# Mutating a nanobody against a HicA family toxin

The target was a type II toxin-antitoxin system HicA family toxin from Cerrena zonata: MAEYIFLRPVYFTDMCIMFGRRPTDLSYTFVLQALSACGVGISETTSGHMLRYPVDGQDVTIALHRDHHKAETIPRLTVIKIRNSMRRRWGWSRDTFRVVGDEDNGDD

The starting binder was a 125-residue nanobody: QVQLVESGGGLVQAGGSLRLACIASGRTFGIAIMAWFRQAPGKEREFVAAIKLSDGSTYYGESVKGRFTISRDNAKNTVYLQMNRLKPEDTAVYFCAAVSISDIDPRDESWYVFWGQGTQVTVSS

A model of the two together, with the target as the first chain:
């Protein structure tokens, strides 16, 4: 029985890119918003952010490095590193994520 | 994964008071800021108040400062909005919102990823 993280399309898109075959650069801000929607605790550090997620009742942390205080992107290679850490430490994969609102209103 | 449920709305005469509550349930791990926004008919959604859960710091919109107080119940993932000296212009749907990032501007609604369905507050003259 798999436990899924359900995300609105805007957040689901970033996670799909991160966990896809060929990740790209991602917006730093959008990634933080997507991780917040996944239930990740996020706190500021001197070099970026500390990401916290409960695994087996314990907070497991991953560091997200920000090249400089106002960097607006996460470079592709950093996206790969953080995605691999999430796989190893949090057990996440592409299959972890599901989109809510498939009935979404493309009609308006 | 997080559900926010507002309560306490209703009809009140100008000058009166109401107390709203917002209860967070589900995967509440990591929630760092809880906030209230409101939207009157035909207007943009407006920031009302926020509280950072780590240190209890509070933030208020200019139109409610001195009249509204945001507070929390540490034991129950609940925040309250005490609304005093209510005016007809306070009439709106009040929404609870939450985010798991603490180093953002709490007034910026684009950061909030969890939202309740809202509770109606109507202030009659």

The site spanned a helical surface of the target, including Leu32, Gln33, Ser36 and Ala37, and neighbouring strands carrying Ile42, Glu44 and Arg52. The nanobody reached it mainly through its CDR1 and CDR3 loops. Numbering is sequential along each chain and follows no antibody scheme.

All structures here were computed, so every effect on binding is a prediction. Each mutant was made from the best design so far and compared with it.

## Phenylalanine 29 to leucine and aspartate 103 to tyrosine

The mutant combining phenylalanine 29 to leucine and aspartate 103 to tyrosine was predicted to lose affinity. In CDR1, Phe29 had rested against the target's Arg52, Pro54 and Asp59. In CDR3, Asp103 had hydrogen-bonded to the target's His49, close to the like-charged Glu44. The mutant could not be placed reliably, and either mutation could have been responsible.

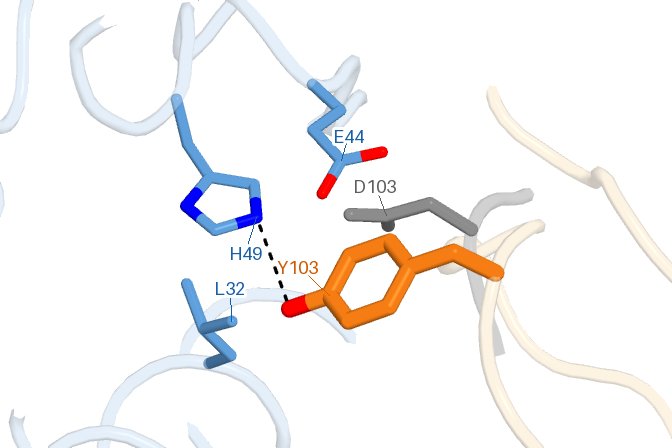
Aspartate 103 to tyrosine near the target's Glu44 and His49, with the old side chain gray, the new one orange and target residues blue. Dashes in these pictures mark polar contacts in a single prediction; only those that persist from model to model count as bonds in the text.

## Leucine 53 to tryptophan

When introduced into this binder, leucine 53 to tryptophan had essentially no effect on predicted binding. Neither side chain at this CDR2 position touched the target consistently, which probably explains the tolerance. Leucine stayed.

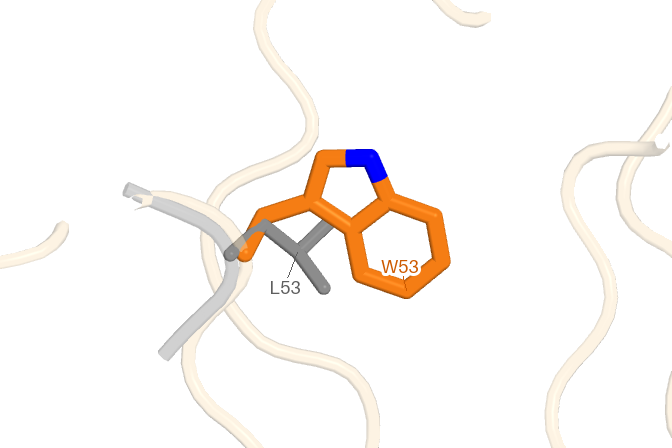
Leucine 53 to tryptophan, with no target residue close enough to draw.

## Serine 102 to leucine

The computed binding call for serine 102 to leucine was a loss. Ser102 in CDR3 had only grazed the target's Ile42. A leucine might seem a good hydrophobic partner, but no dependable binding mode emerged, perhaps because the loop needed a small or polar residue here.

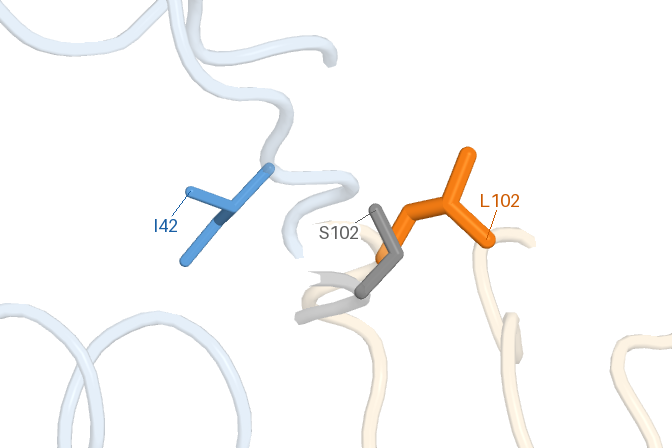
Serine 102 to leucine beside the target's Ile42.

## Glycine 30 to asparagine

The predicted outcome of glycine 30 to asparagine was a large gain in binding. Gly30 in CDR1 had just brushed the target's Gly41. Asn30 lay against the target's Val40 and Gly41 and hydrogen-bonded to the backbone of Gly39 and Arg52. An amide both donates and accepts hydrogen bonds, which suits exposed backbone and apparently outweighed the binder's Phe29 leaving the target's Arg52 and Asp59. This became the best design so far.

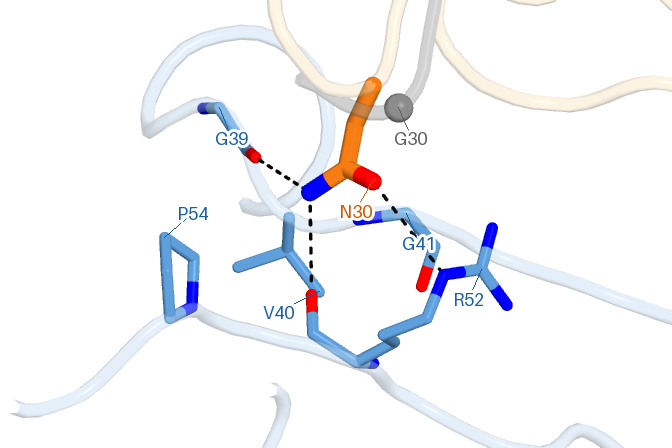
Glycine 30 to asparagine among the target's Gly39, Val40, Gly41 and Arg52.

## Phenylalanine 29 to asparagine

Phenylalanine 29 to asparagine gave a worse predicted binder. The ring had been lying against the target's Tyr53 and Pro54, whereas Asn29 found no lasting partner. The binder's Ile101 also lost contact with the target's Leu32 and Ser36. A small amide was probably a poor substitute for a broad nonpolar face.

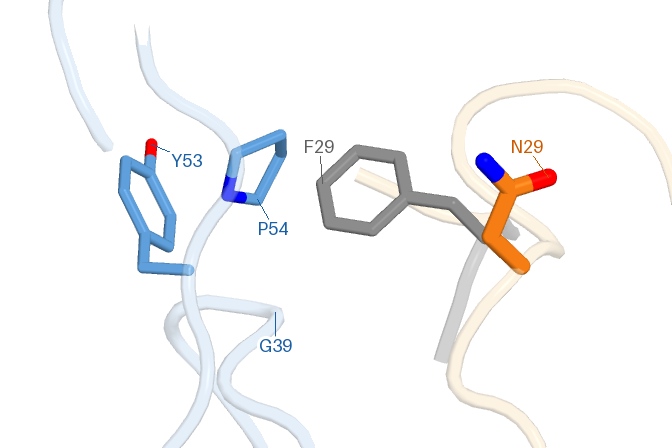
Phenylalanine 29 to asparagine near the target's Tyr53 and Pro54.

## Serine 100 to aspartate and valine 113 to threonine

The mutant with serine 100 to aspartate and valine 113 to threonine was expected to lose much of its affinity. Ser100 in CDR3 had hydrogen-bonded to the target's Ser36 and the backbone of Val40 and Ile42. Val113 had nestled against the target's Tyr11, Gln33, Ser36 and Ala37. No reliable complex emerged. Burying a charge or making the valine site polar could each have been costly.

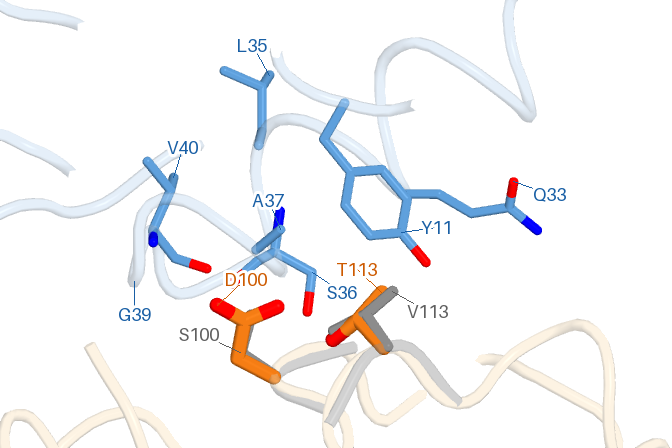
Serine 100 to aspartate and valine 113 to threonine, overlaid on the earlier pose near the target's Tyr11, Ser36 and Val40.

## Phenylalanine 29 to methionine

In this binder, phenylalanine 29 to methionine impaired predicted binding. Like asparagine, methionine gave up the target's Tyr53 and Pro54, and the binder's Ile101 again left the target's Leu32 and Ser36. Hydrophobicity alone seemed insufficient, suggesting that the flat, rigid ring mattered.

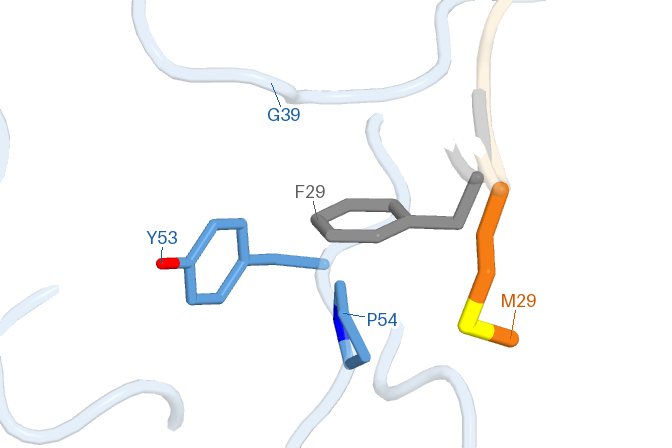
Phenylalanine 29 to methionine near the target's Tyr53 and Pro54.

## Tryptophan 111 to phenylalanine and valine 113 to lysine

The computed call for tryptophan 111 to phenylalanine with valine 113 to lysine was a large loss. Trp111 in CDR3 had covered the target's Thr29, Leu32 and Gln33, with Val113 further along that helix. The mutant's position was uncertain. The smaller ring may have covered too little, or the long, charged lysine may not have fitted.

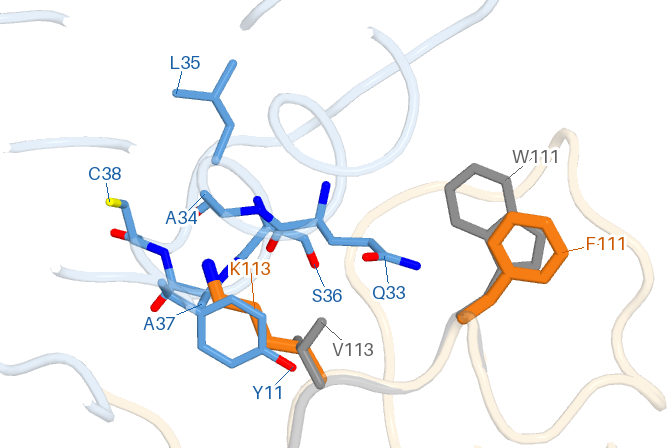
Tryptophan 111 to phenylalanine and valine 113 to lysine, overlaid on the earlier pose near the target's Tyr11, Gln33 and Ala37.

## Isoleucine 33 to valine and serine 57 to asparagine

The modelled outcome of isoleucine 33 to valine with serine 57 to asparagine was a gain in binding. Neither position, in CDR1 and CDR2 respectively, engaged the target steadily before or after. However, the binder's Ser102 gained a hydrogen bond to the backbone of the target's Ile42. The effect was presumably indirect and could not be assigned to either mutation. Both were carried forward in the best design so far.

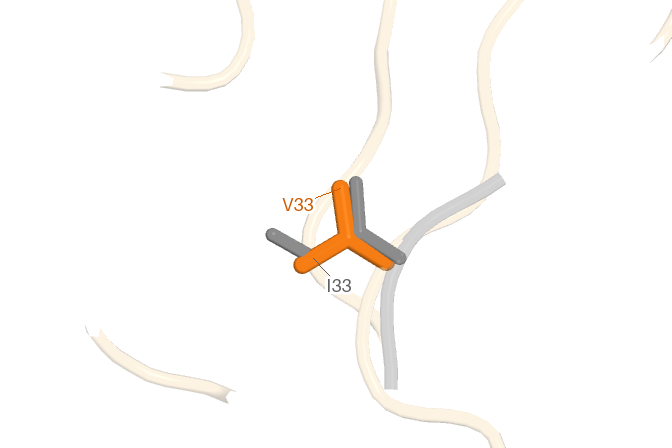
Isoleucine 33 to valine, with no target residue close enough to draw.

## Serine 100 to phenylalanine and isoleucine 101 to phenylalanine

Serine 100 to phenylalanine with isoleucine 101 to phenylalanine gave a far worse predicted binder. Ile101 had fitted against the target's Leu32, Ser36 and Ile42, next to the hydrogen bonds of the binder's Ser100. The mutant had no trustworthy placement, possibly because adjacent rings crowded this stretch of CDR3.

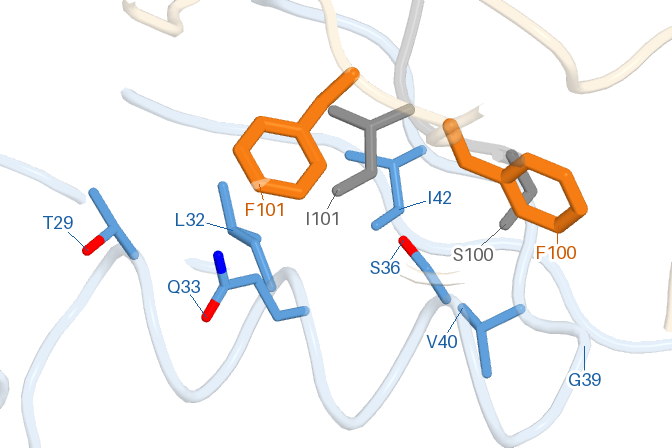
Serine 100 and isoleucine 101, each changed to phenylalanine, near the target's Leu32, Ser36 and Ile42.

## Isoleucine 101 to phenylalanine

The isoleucine 101 to phenylalanine mutant was predicted to lose affinity sharply. The ring kept isoleucine's partners and added the target's Gln33, but CDR1 suffered. The binder's Arg27 lost its salt bridge to the target's Glu3, while the binder's Phe29 and Asn30 lost their packing against Pro54 and Val40 respectively. The extra bulk may have shifted the whole nanobody.

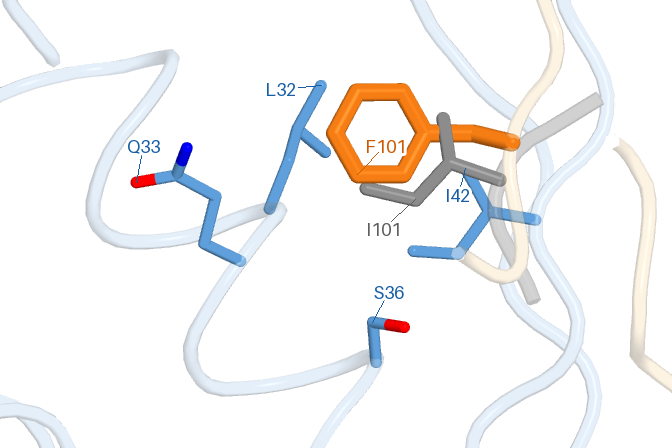
Isoleucine 101 to phenylalanine among the target's Leu32, Gln33, Ser36 and Ile42.

## Serine 100 to histidine and tryptophan 111 to histidine

Introduced together, serine 100 to histidine and tryptophan 111 to histidine weakened predicted binding. His100 still bonded to the target's Ser36 and Ile42, but no longer to the Val40 backbone. His111 only skimmed the target's Gln33, where tryptophan had covered it and Thr29. The binder's Asn30 also lost its hold on the target's Gly39 and Val40. Crowding at one position and reduced coverage at the other were both plausible causes.

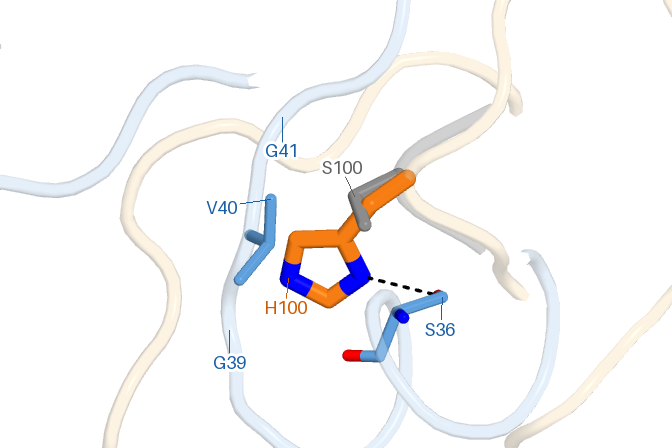
Serine 100 to histidine near the target's Ser36, Gly39 and Val40.

## Asparagine 30 to aspartate and serine 100 to asparagine

The computed call for asparagine 30 to aspartate with serine 100 to asparagine was a large loss. Asp30 formed a salt bridge with the target's Arg52 but gave up asparagine's backbone hydrogen bonds; a carboxylate cannot donate to a carbonyl. Asn100 and the binder's Ser102 no longer bonded to the target's Ile42. Whichever mutation mattered more, the new salt bridge apparently did not compensate.

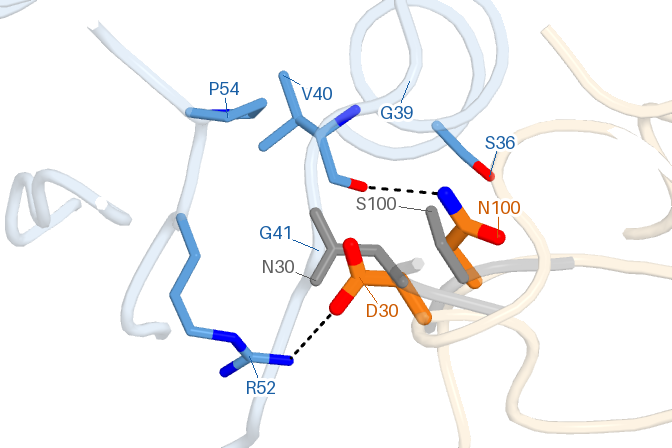
Asparagine 30 to aspartate and serine 100 to asparagine near the target's Ser36, Val40 and Arg52.

## Aspartate 103 to arginine

The predicted outcome of aspartate 103 to arginine was a large loss of binding. Reversing the charge beside the target's Glu44 might look helpful, yet the mutant could not be positioned with confidence. Aspartate's short reach and hydrogen bond to the target's His49 may have mattered more than the repulsion.

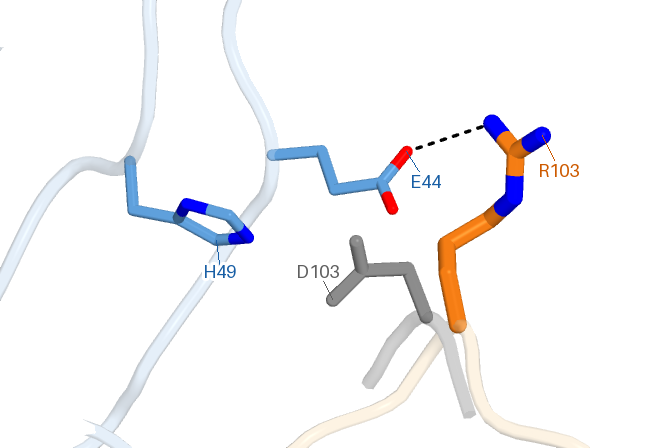
Aspartate 103 to arginine beside the target's Glu44 and His49.

## Phenylalanine 29 to leucine and valine 99 to leucine

Phenylalanine 29 to leucine with valine 99 to leucine made a much worse predicted binder. Phe29 had rested on the target's Pro54, and Val99 in CDR3 had lightly touched the target's Ser36. No reliable arrangement emerged. Losing the ring again probably hurt, though the longer side chain at 99 may also have contributed.

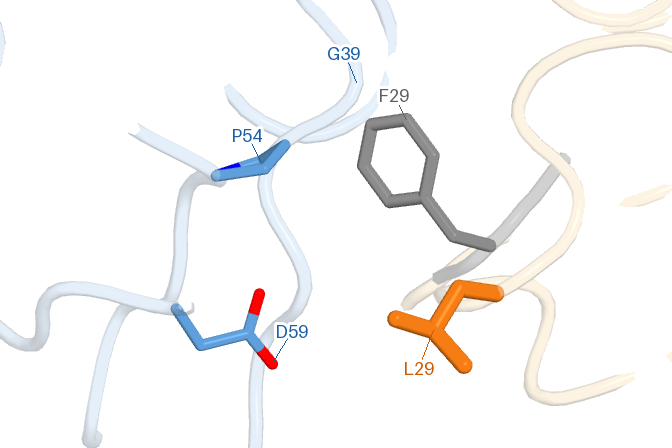
Phenylalanine 29 to leucine near the target's Gly39, Pro54 and Asp59.

## Arginine 27 to methionine and serine 100 to glutamine

The mutant with arginine 27 to methionine and serine 100 to glutamine was expected to bind far more weakly. In CDR1, uncharged Met27 lost arginine's salt bridge to the target's Glu3 and hydrogen bond to Tyr53. Gln100 kept bonds to the target's Ser36 and Ile42 but not Val40. Both mutations removed polar contacts, so their shares remained unclear.

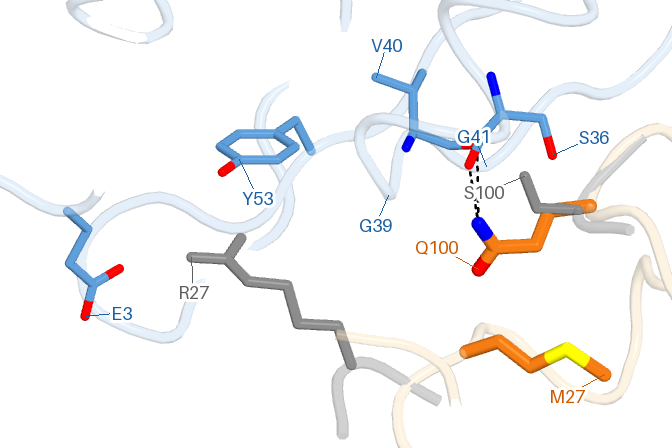
Arginine 27 to methionine and serine 100 to glutamine near the target's Glu3, Ser36, Val40 and Tyr53.

## Phenylalanine 29 to tyrosine and serine 100 to aspartate

Introduced together, phenylalanine 29 to tyrosine and serine 100 to aspartate severely impaired predicted binding, leaving no dependable model of the complex. Tyrosine kept a ring like the one that had met the target's Pro54, but added a hydroxyl. Aspartate may have been repelled by the target's backbone carbonyls around Val40, although neither mutation was tested alone.

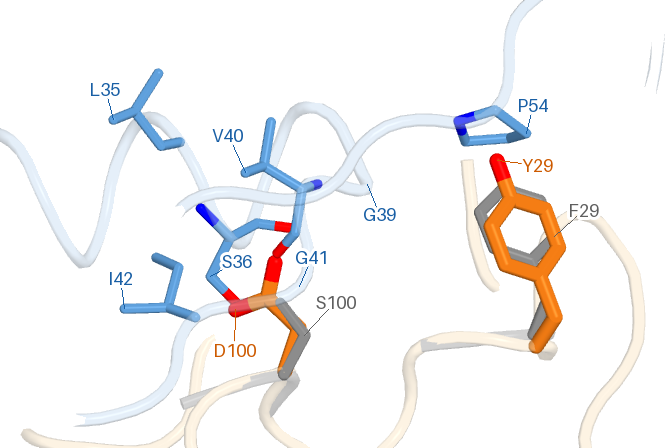
Phenylalanine 29 to tyrosine and serine 100 to aspartate, overlaid on the earlier pose near the target's Ser36, Val40 and Pro54.

## Valine 113 to proline

The computed call for valine 113 to proline was a large loss. Proline still met the target's Tyr11, Ser36 and Ala37, but not Gln33. The binder's Ser102 lost its bonds to the target's Ile42, and the binder's Phe114 left the target's Ser36. Proline's constrained backbone may have reshaped CDR3.

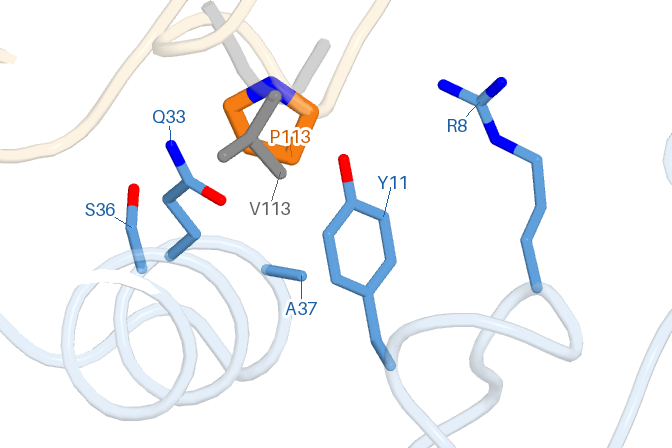
Valine 113 to proline near the target's Tyr11, Gln33, Ser36 and Ala37.

## Serine 100 to methionine and tryptophan 111 to histidine

The modelled outcome of serine 100 to methionine with tryptophan 111 to histidine was a large loss of binding. Met100 kept its main-chain bonds to the target's Ser36 and Ile42, but had no hydroxyl and lost the bond to Val40. His111 again only grazed the target's Gln33. Since the mutant pairing His111 with His100 suffered less, a polar side chain at 100 seemed preferable.

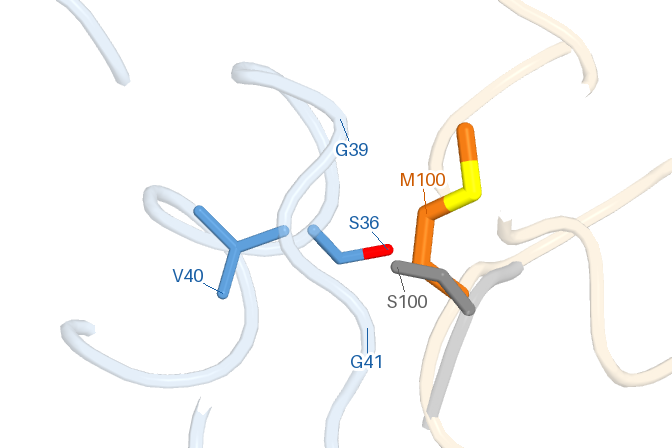
Serine 100 to methionine near the target's Ser36, Gly39 and Val40.

## The best design and what this target wants

The best design overall carried glycine 30 to asparagine, isoleucine 33 to valine and serine 57 to asparagine. It was predicted to bind far better than the start, with moderate confidence in the modelled interface.

Its sequence was: QVQLVESGGGLVQAGGSLRLACIASGRTFNIAVMAWFRQAPGKEREFVAAIKLSDGNTYYGESVKGRFTISRDNAKNTVYLQMNRLKPEDTAVYFCAAVSISDIDPRDESWYVFWGQGTQVTVSS

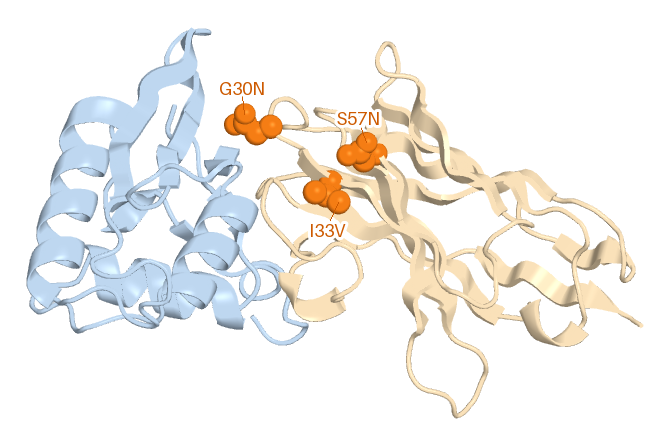
The final complex, with the target pale blue, the binder pale orange and side chains that differ from the start as orange spheres.

The predictions favored short polar side chains facing the target's exposed backbone: Asn30 at Gly39 and Arg52, Ser100 at Ser36 and Val40, and Ser102 at Ile42. Every mutant that replaced Ser100 fared worse, though each carried another mutation.

Around this polar center, they favored Phe29's ring on the target's Pro54, compact Ile101 against Leu32 and Ile42, and Val113 against Tyr11 and Ala37. Less direct evidence supported the broad ring of Trp111 on the target's helix and the positive charge of Arg27 near its Glu3. Val33 and Asn57 appeared to help indirectly, as a pair.

The predictions argued against extra bulk at binder positions 100 to 102, losing the ring at 29, proline at 113, and reversing the charge of Asp103, which bonded to the target's His49. They favored adding hydrogen bonds to the target's backbone while leaving the existing fit intact.